Minibinder design against a Flavobacterium DinB superfamily protein

The starting design was a 68-residue minibinder whose two helices lay against a DinB superfamily protein from Flavobacterium, the first making most of the contacts. All structures here were modeled, so every effect on binding is a prediction, not a measurement.

Target sequence: MTNLNTLLVQLENHIPNIEKTNSKISNSTIGWQIDHCLMVINGVIGQLAKSNPADFKPKWGFYKWLIFTTGSIPRGKVRAPKVVTPVEIASAEDLKSKLEFTKNNLKQFNELQATSFFNHPIFGNLNVKQSEKFLAIHTQHHLKIIEDILK

Starting design: QSSFLELRLFILMEQFEEFSDAALVAYFRAEEEGEDSEEVQKRFEKVRDWFNEEMERLFRELIRRRRQ

Structure prediction before any mutation:
């Protein structure tokens, strides 16, 4: 599984393509895909930092088991309707700034207690290692979408 | 036939992926706006449980048929 620093570099390399779309793959721009990944990474880190480790209470789930075991989020080959959230178009400069902030924010993982947690809306409590793995899986998933938009 | 079950499982997983990603967006937007993100999460829990149960059921049936 590719680490988050490497995945951020891959996202950064797609900044020249932020306006590109491909409706057969997604109703979003590549810029939205990049911004979405950064929002999730920073949001998870923020929750890890403010969590009380004593409250960590993980739950089992079939989809959680499948995703963490396979290391990937499944994607359809058939175009599916997606909700496109109205968002202001992030400029290349804004995305570069958010990427730099995110790269620096990743350093917080080294300062967190092992049972600091993110309360994932679907998976429940994910400790630091599980959160890092989830972020890698999630970011890789959207990188594959970006790459397919460009094909 | 087993290919029919595989297609149903694949479609369900794709629908759940879209649900999961939407839940992340809603959750973090609530955090940014100072709203109760735990309440947002509670609304997703029932749908999460339904998807988990349905995916597990289909996966077990697929395994059962492959043993034949």
């Amino acid at each position: 599984m590719t680490n988050l620093n490497t995945l951020l570099v891959q996202l950064e390399n797609h900044i020249p393509n932020i306006e590109k779309t491909n409706s057969k793959i997604s109703n979003s721009t590549i810029g939205w895909q990049i911004d979405h990944c950064l929002m999730v990474i920073n949001g998870v880190i923020g929750q890890l930092a403010k969590s009380n480790p004593a409250d960590f209470k993980p739950k089992w789930g079939f989809y959680k088991w499948l995703i963490f075991t396979t290391g990937s989020i499944p994607r359809g080959k058939v175009r599916a309707p997606k909700v496109v959230t109205p968002v202001e178009i992030a400029s290349a400069e804004d995305l570069k700034s958010k990427l730099e902030f995110t790269k620096n924010n990743l350093k917080q993982f080294n300062e967190l207690q092992a049972t600091s947690f993110f309360n994932h809306p679907i998976f429940g409590n994910l400790n630091v290692k599980q959160s890092e793995k989830f972020l890698a899986i999630h970011t890789q998933h959207h990188l594959k979408i970006i790459e397919d938009i460009l094909k | 036939q087993s290919s029919f079950l595989e297609l149903r499982l694949f479609i369900l997983m794709e629908q759940f992926e879209e649900f999961s990603d939407a839940a992340l967006v809603a959750y973090f937007r609530a955090e940014e706006e100072g709203e109760d993100s735990e309440e947002v999460q509670k609304r997703f829990e029932k749908v999460r449980d339904w998807f988990n149960e349905e995916m597990e059921r289909l996966f077990r049936e697929l395994i059962r048929r492959r043993r034949q």

The binder's first helix ran from the target's loop around Pro74 and Gly76, past His36, His138, His141 and His142, to a largely nonpolar patch around Met39 and Phe118. Its second helix met the target's Phe62 and Tyr63, and both touched the Pro121–Ile122 loop. Each round altered the best design so far, called the template.

Round 1 combined F28L and Q41F. Phe28 had rested on the target's Met39, Val40, Gly43, Val44 and Phe118, while Gln41 hydrogen-bonded to its Asn119. The pair was predicted to bind more tightly and became the template. Leu28 kept all those neighbors except Val44, and Phe41 lay along Asn119, His120 and Pro121. Either an easier fit for leucine or the added nonpolar contact could have helped.

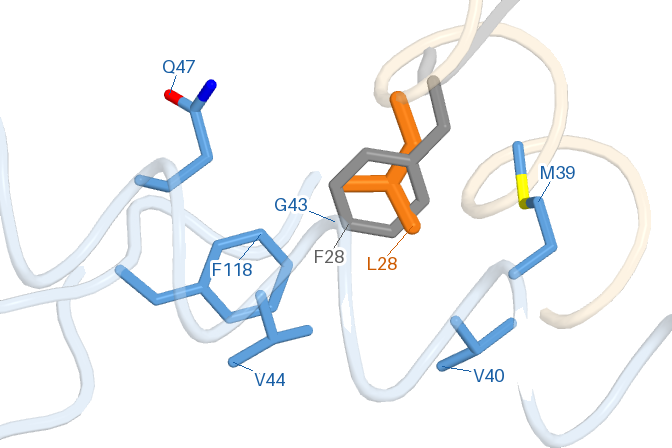
F28L beside the target's Met39, Val40, Gly43 and Phe118, with the old side chain gray, the new one orange and target residues blue. The close-ups each come from a single predicted structure, whose polar contacts are dashed; the text goes by what most predictions agree on, which may be fewer bonds.

Round 2 tried R29H and R48Y, replacing arginines that grazed the target's Met39 and leaned on its Ile122, respectively. It came out behind in the prediction and was dropped. His29 found no lasting partner. Tyr48 added Pro121, but the binder's Phe19 and Ala23 lost contact with that loop, suggesting that the ring crowded it.

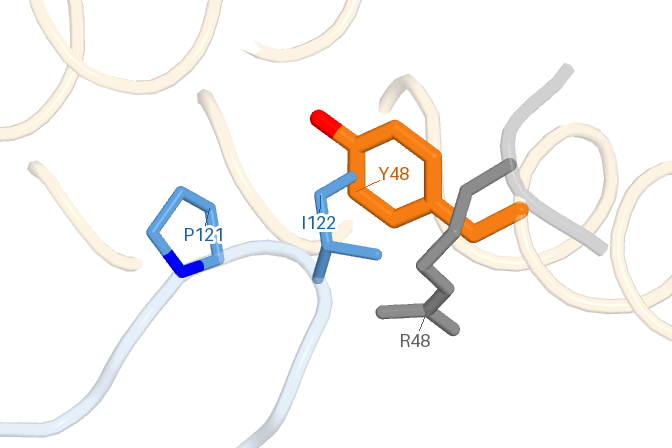
R48Y with the target's Pro121 and Ile122.

In round 3, E14R replaced a glutamate lying against the target's Gly76. Predicted binding was about unchanged, and the template stood. Arg14 only brushed Arg75, Gly76 and Val78, so charge alone seemed to matter little here.

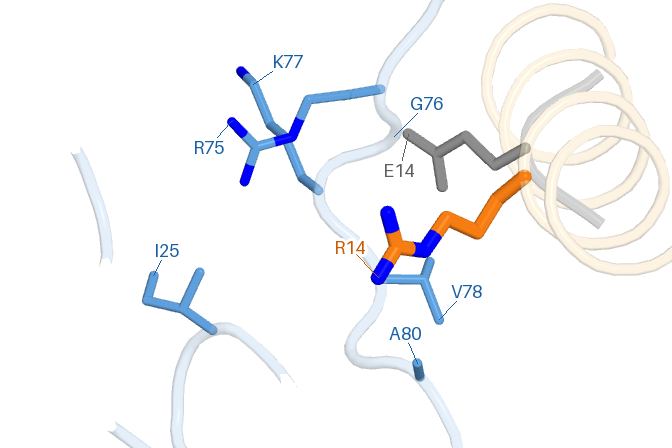
E14R near the target's Arg75, Gly76 and Val78.

Round 4 made E17Q, where the glutamate had touched the target's Ile73 and hydrogen-bonded to its His141. The prediction came out roughly level, so Glu17 stayed. Gln17 kept Ile73 and bonded to Tyr63 instead, perhaps an even trade.

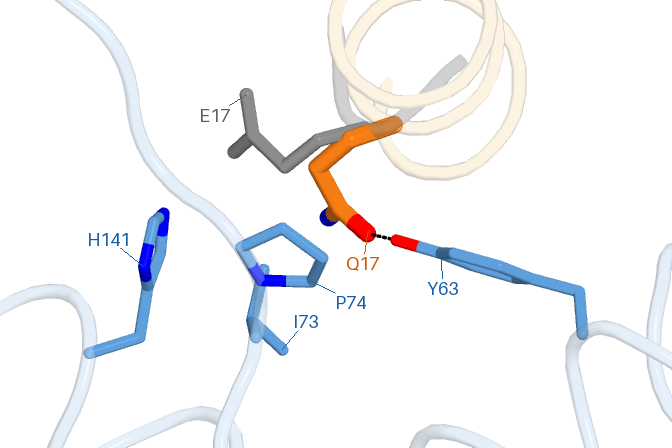
E17Q among the target's Tyr63, Ile73 and His141.

Round 5 paired F16Y, at a ring resting on the target's Tyr63 and Ile122, with E17K, at the partner of its His141. This variant was predicted to bind far more weakly and was discarded. Tyr16 kept its neighbors, but Lys17 made no hydrogen bond to His141, and the binder's Asp21 lost its bond to His142. A positive charge may have disturbed the histidine cluster, though the tyrosine could have contributed.

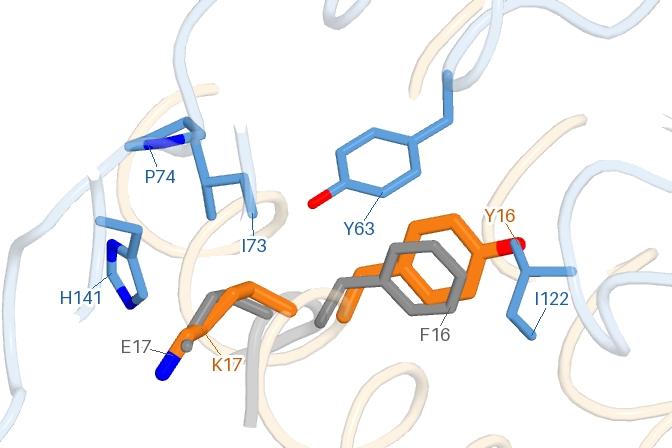
E17K and F16Y with the target's Tyr63, Ile73, Ile122 and His141.

The single substitution of round 6, M55L, altered a second-helix residue touching the target's Phe62 and Tyr63. It came out ahead in the prediction and was carried forward. Leu55 met the same two rings, so the contacts did not explain the gain. Leucine's lower flexibility may have made it cheaper to hold in place.

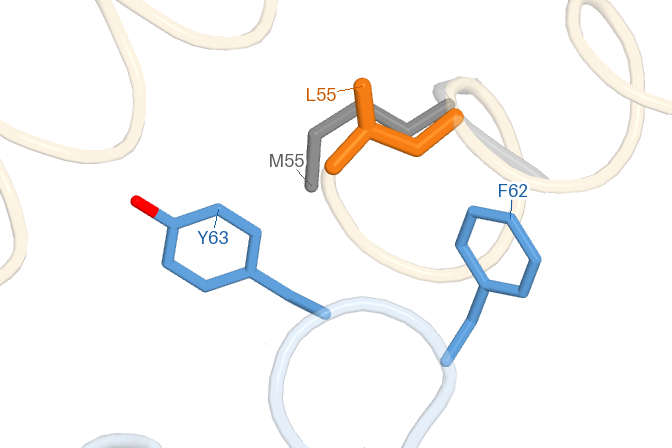
M55L against the target's Phe62 and Tyr63.

Round 7 introduced E31Q and L55V. Glu31 had touched the target's Gln47 and formed a salt bridge with its Lys50, while Leu55 spanned its Phe62 and Tyr63. Predicted binding weakened, and neither was kept. Gln31 traded the salt bridge for a hydrogen bond to Gln47. Val55 reached only Phe62, and its shorter side chain, less suited to a helix, was a plausible cause.

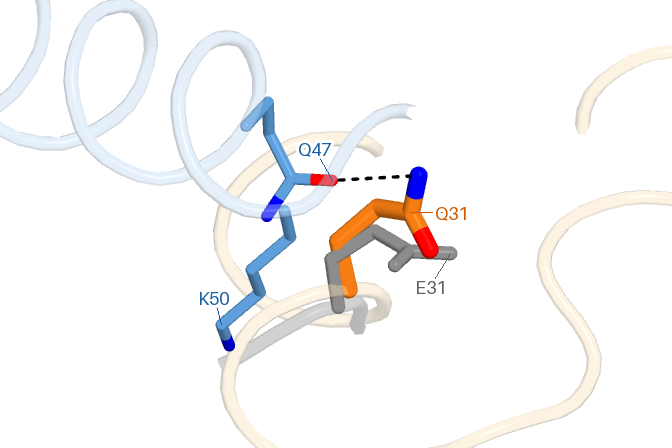
E31Q beside the target's Gln47 and Lys50.

M13L and N52E followed in round 8. Met13 had contacted the target's Leu66 and Pro74, and Asn52 had hydrogen-bonded to the backbone of its Phe62 and Tyr63. The result was superior by the score and became the template. Leu13 retained only Pro74, whereas Glu52 kept both bonds and also settled against Gly61, Phe62 and Tyr63. That closer fit may have helped, though neither substitution was tested alone.

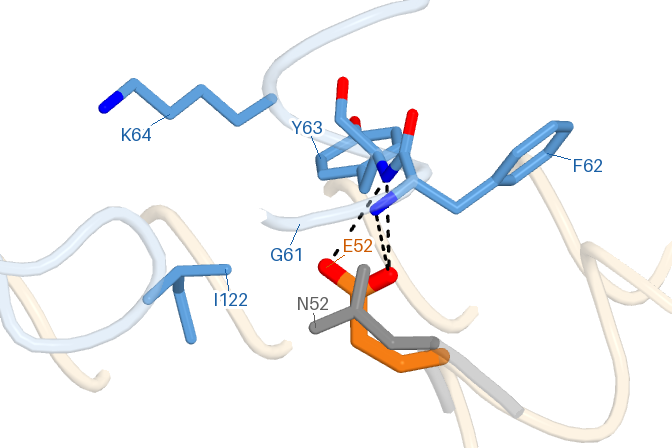
N52E at the target's Gly61, Phe62 and Tyr63.

Round 9 tested E18D and L28F. Glu18 had by then formed a salt bridge with the target's Lys82, and Leu28 sat on the Met39 patch. The variant fell far behind in the prediction and was set aside. Asp18 held no stable contact. Phe28 regained Val44, but the binder's Leu24 lost Val40, hinting that the larger ring displaced its neighbor.

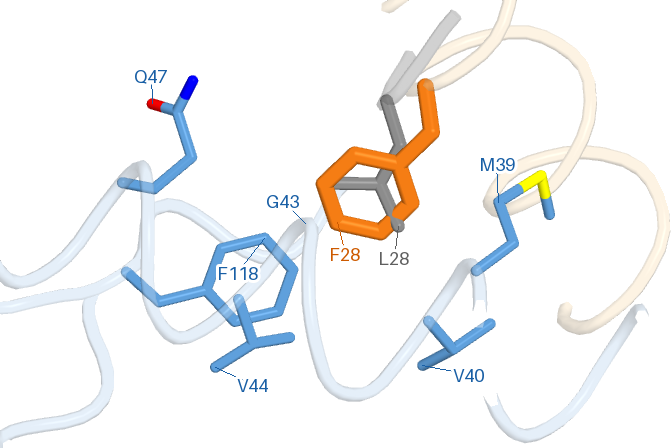
L28F over the target's Met39, Val40, Val44 and Phe118.

In round 10, E17D shortened the residue touching the target's Ile73 and His141, and E52K reversed the charge beside its Gly61–Tyr63 backbone. Much weaker binding was predicted, so the template remained. Asp17 still bonded to His141 but lost Ile73. Lys52 lost Gly61 and the bond to Phe62, while the binder's Leu55 and Phe59 each lost an aromatic partner. Lysine probably suited this backbone poorly, since it cannot accept hydrogen bonds through its side chain.

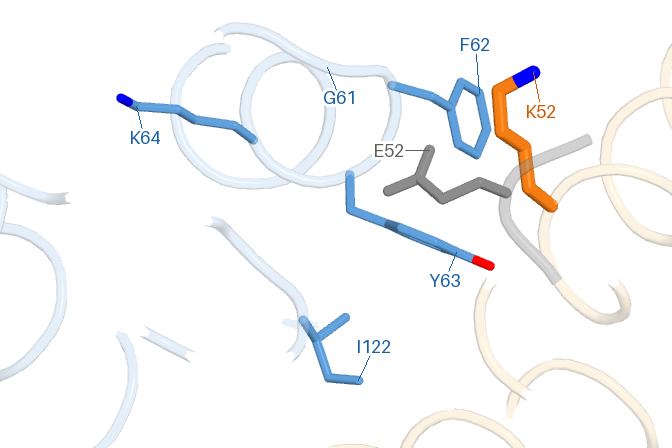
E52K beside the target's Gly61, Phe62 and Tyr63.

Round 11 brought E14S and R48H. Glu14 had lain against the target's Gly76 and Arg79. Arg48, though near the like-charged Lys59 of the target, had touched Ile122 and hydrogen-bonded to the Pro121 backbone. The pair was far inferior by the score and went no further. Ser14 merely skimmed Gly76 and Val78, and His48 kept only Ile122. Both may have lacked the reach to hold their loops.

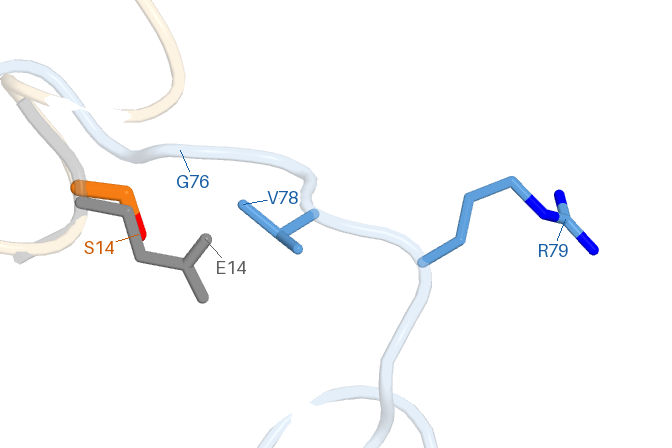
E14S near the target's Gly76, Val78 and Arg79.

Round 12 made L24F and Y27R. Leu24 had nestled against the target's Val40, Phe118 and Phe134, while Tyr27 covered its Phe118 and Pro121 and hydrogen-bonded to Gln47. The variant was predicted to bind far more weakly and was dropped. No reliable bound arrangement emerged, so new contacts could not be read. Overfilling the space at 24 or losing the ring at 27 were both possible causes.

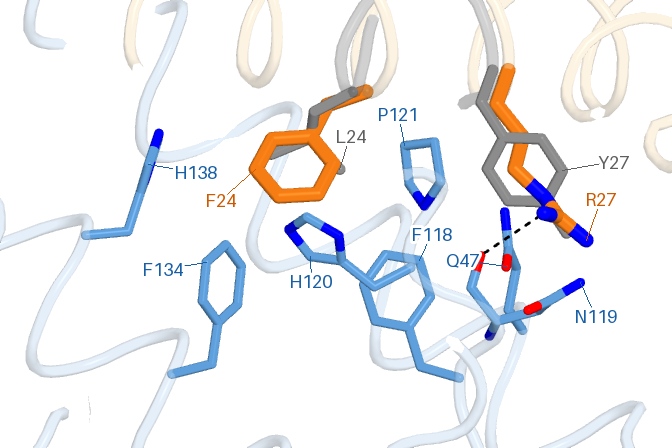
L24F and Y27R with the target's Gln47, Phe118, Pro121 and Phe134.

Round 13 combined E14D, at the contact with the target's Gly76 and Arg79, and E31N, at the contact with its Gln47 and Lys50. Tighter binding was predicted, and both entered the template. Asp14 hydrogen-bonded to the backbone of Gly76, Lys77 and Val78, suggesting that a short carboxylate was well placed to meet the loop's amides. Asn31 kept a bond to Gln47. The salt bridges to the target's Lys50 and Lys82 both disappeared, so neither seemed essential.

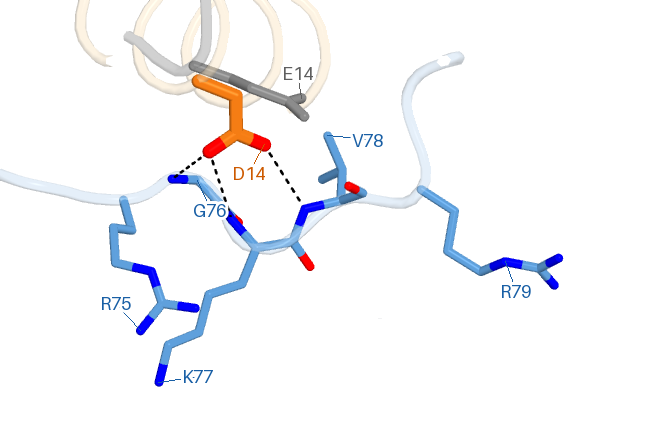
E14D at the target's Gly76, Lys77 and Val78.

Round 14 tried F41I and R66A. Phe41 had covered the target's Asn119, His120 and Pro121, whereas the binder's Arg66 had no regular partner. This design came out ahead in the prediction and took over as template. Ile41 touched only Pro121, and Ala66 stayed clear of the target. The binder's Tyr27 gained a hydrogen bond to the Asn119 backbone, possibly because isoleucine left it room.

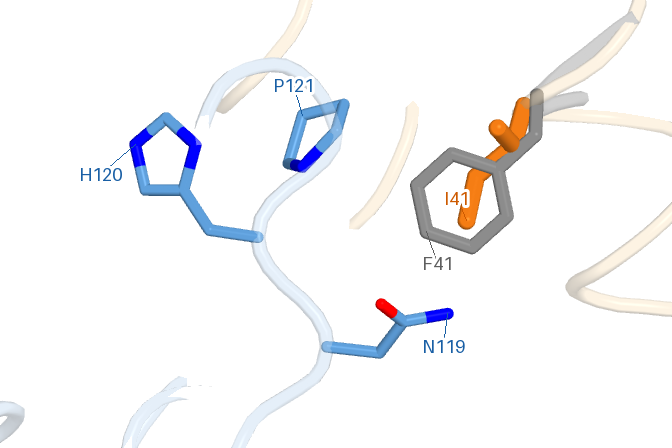
F41I beside the target's Asn119, His120 and Pro121.

In round 15, L24A trimmed the side chain lodged against the target's Val40, Phe118 and Phe134. It was predicted to bind more weakly, and leucine was retained. Ala24 lost all three and only grazed His120 and Pro121, probably leaving a nonpolar hollow unfilled.

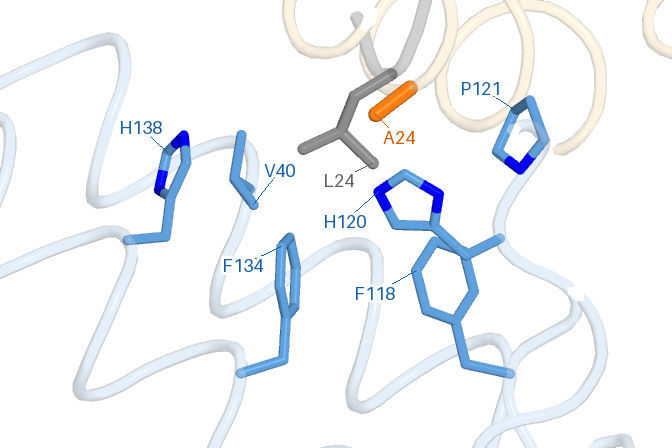
L24A among the target's Val40, Phe118, Pro121 and Phe134.

Round 16 joined L28F, on the target's Met39 patch, to F59Y, at a ring touching its Phe62 and Leu66. The pair came out behind in the prediction and was not adopted. Phe28 again added Val44, while Tyr59 lost Leu66. The binder's Phe10 and Ile11 also left the target's Val78, so extra bulk may have shifted the first helix.

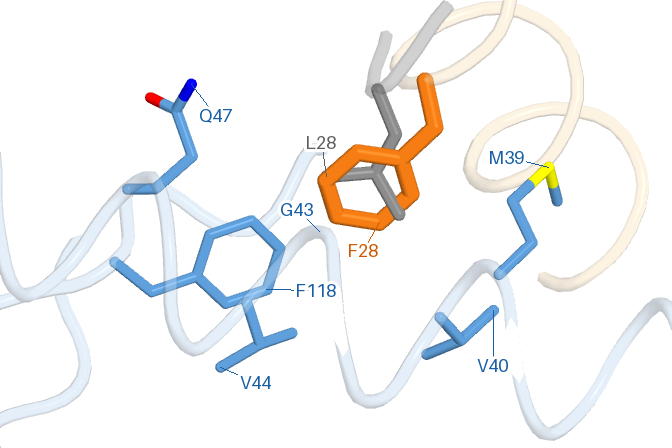
L28F with the target's Met39, Gly43, Val44 and Phe118.

Round 17 made E17F and D21L. Glu17 had hydrogen-bonded to the target's His141, and Asp21 to its His36, His138 and His142. Predicted binding was far weaker, and the template was kept. Phe17 lay on Ile73 and His141, and Leu21 on His36 and Pro81, but those hydrogen bonds were gone. Nonpolar contact apparently could not replace polar partners for the histidines.

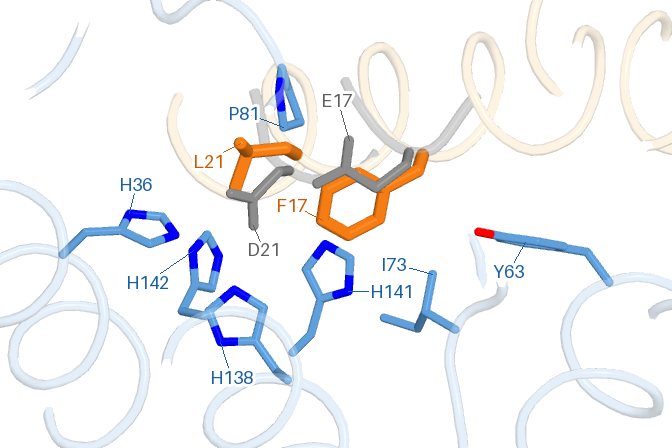
E17F and D21L facing the target's His36, His138, His141 and His142.

The best design overall came from round 14 and carried M13L, E14D, F28L, E31N, Q41I, N52E, M55L and R66A. It was predicted to bind far more tightly than the start, with a confidently modeled interface.

Final design: QSSFLELRLFILLDQFEEFSDAALVAYLRANEEGEDSEEVIKRFEKVRDWFEEELERLFRELIRRARQ

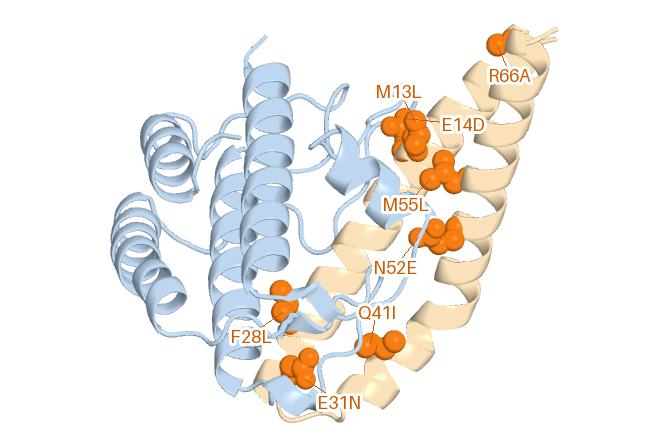
The final complex, with the target pale blue, the binder pale orange and side chains that differ from the start as orange spheres.

Against this target, the predictions favored polar partners for the histidine cluster: aspartate at binder position 21 and glutamate at 17, where glutamine was tolerated. They also favored side chains that hydrogen-bond to loop backbone, namely the binder's Asp14, Tyr27, Arg48 and Glu52. Nonpolar contact was best supplied by leucine at 24 and 28 on the target's Val40–Phe118 patch, leucine at 55 and phenylalanine at 59 by its Phe62, phenylalanine at 16 by its Tyr63, and isoleucine at 41 by its Pro121. Only the preferences for Leu24 and Leu55, and the tolerance of Gln17, were shown by single substitutions among these choices. The predictions argued against shrinking 24 or 55, placing aromatic rings at 24, 28 or 48, putting lysine at 17 or 52, and covering the histidines with nonpolar side chains.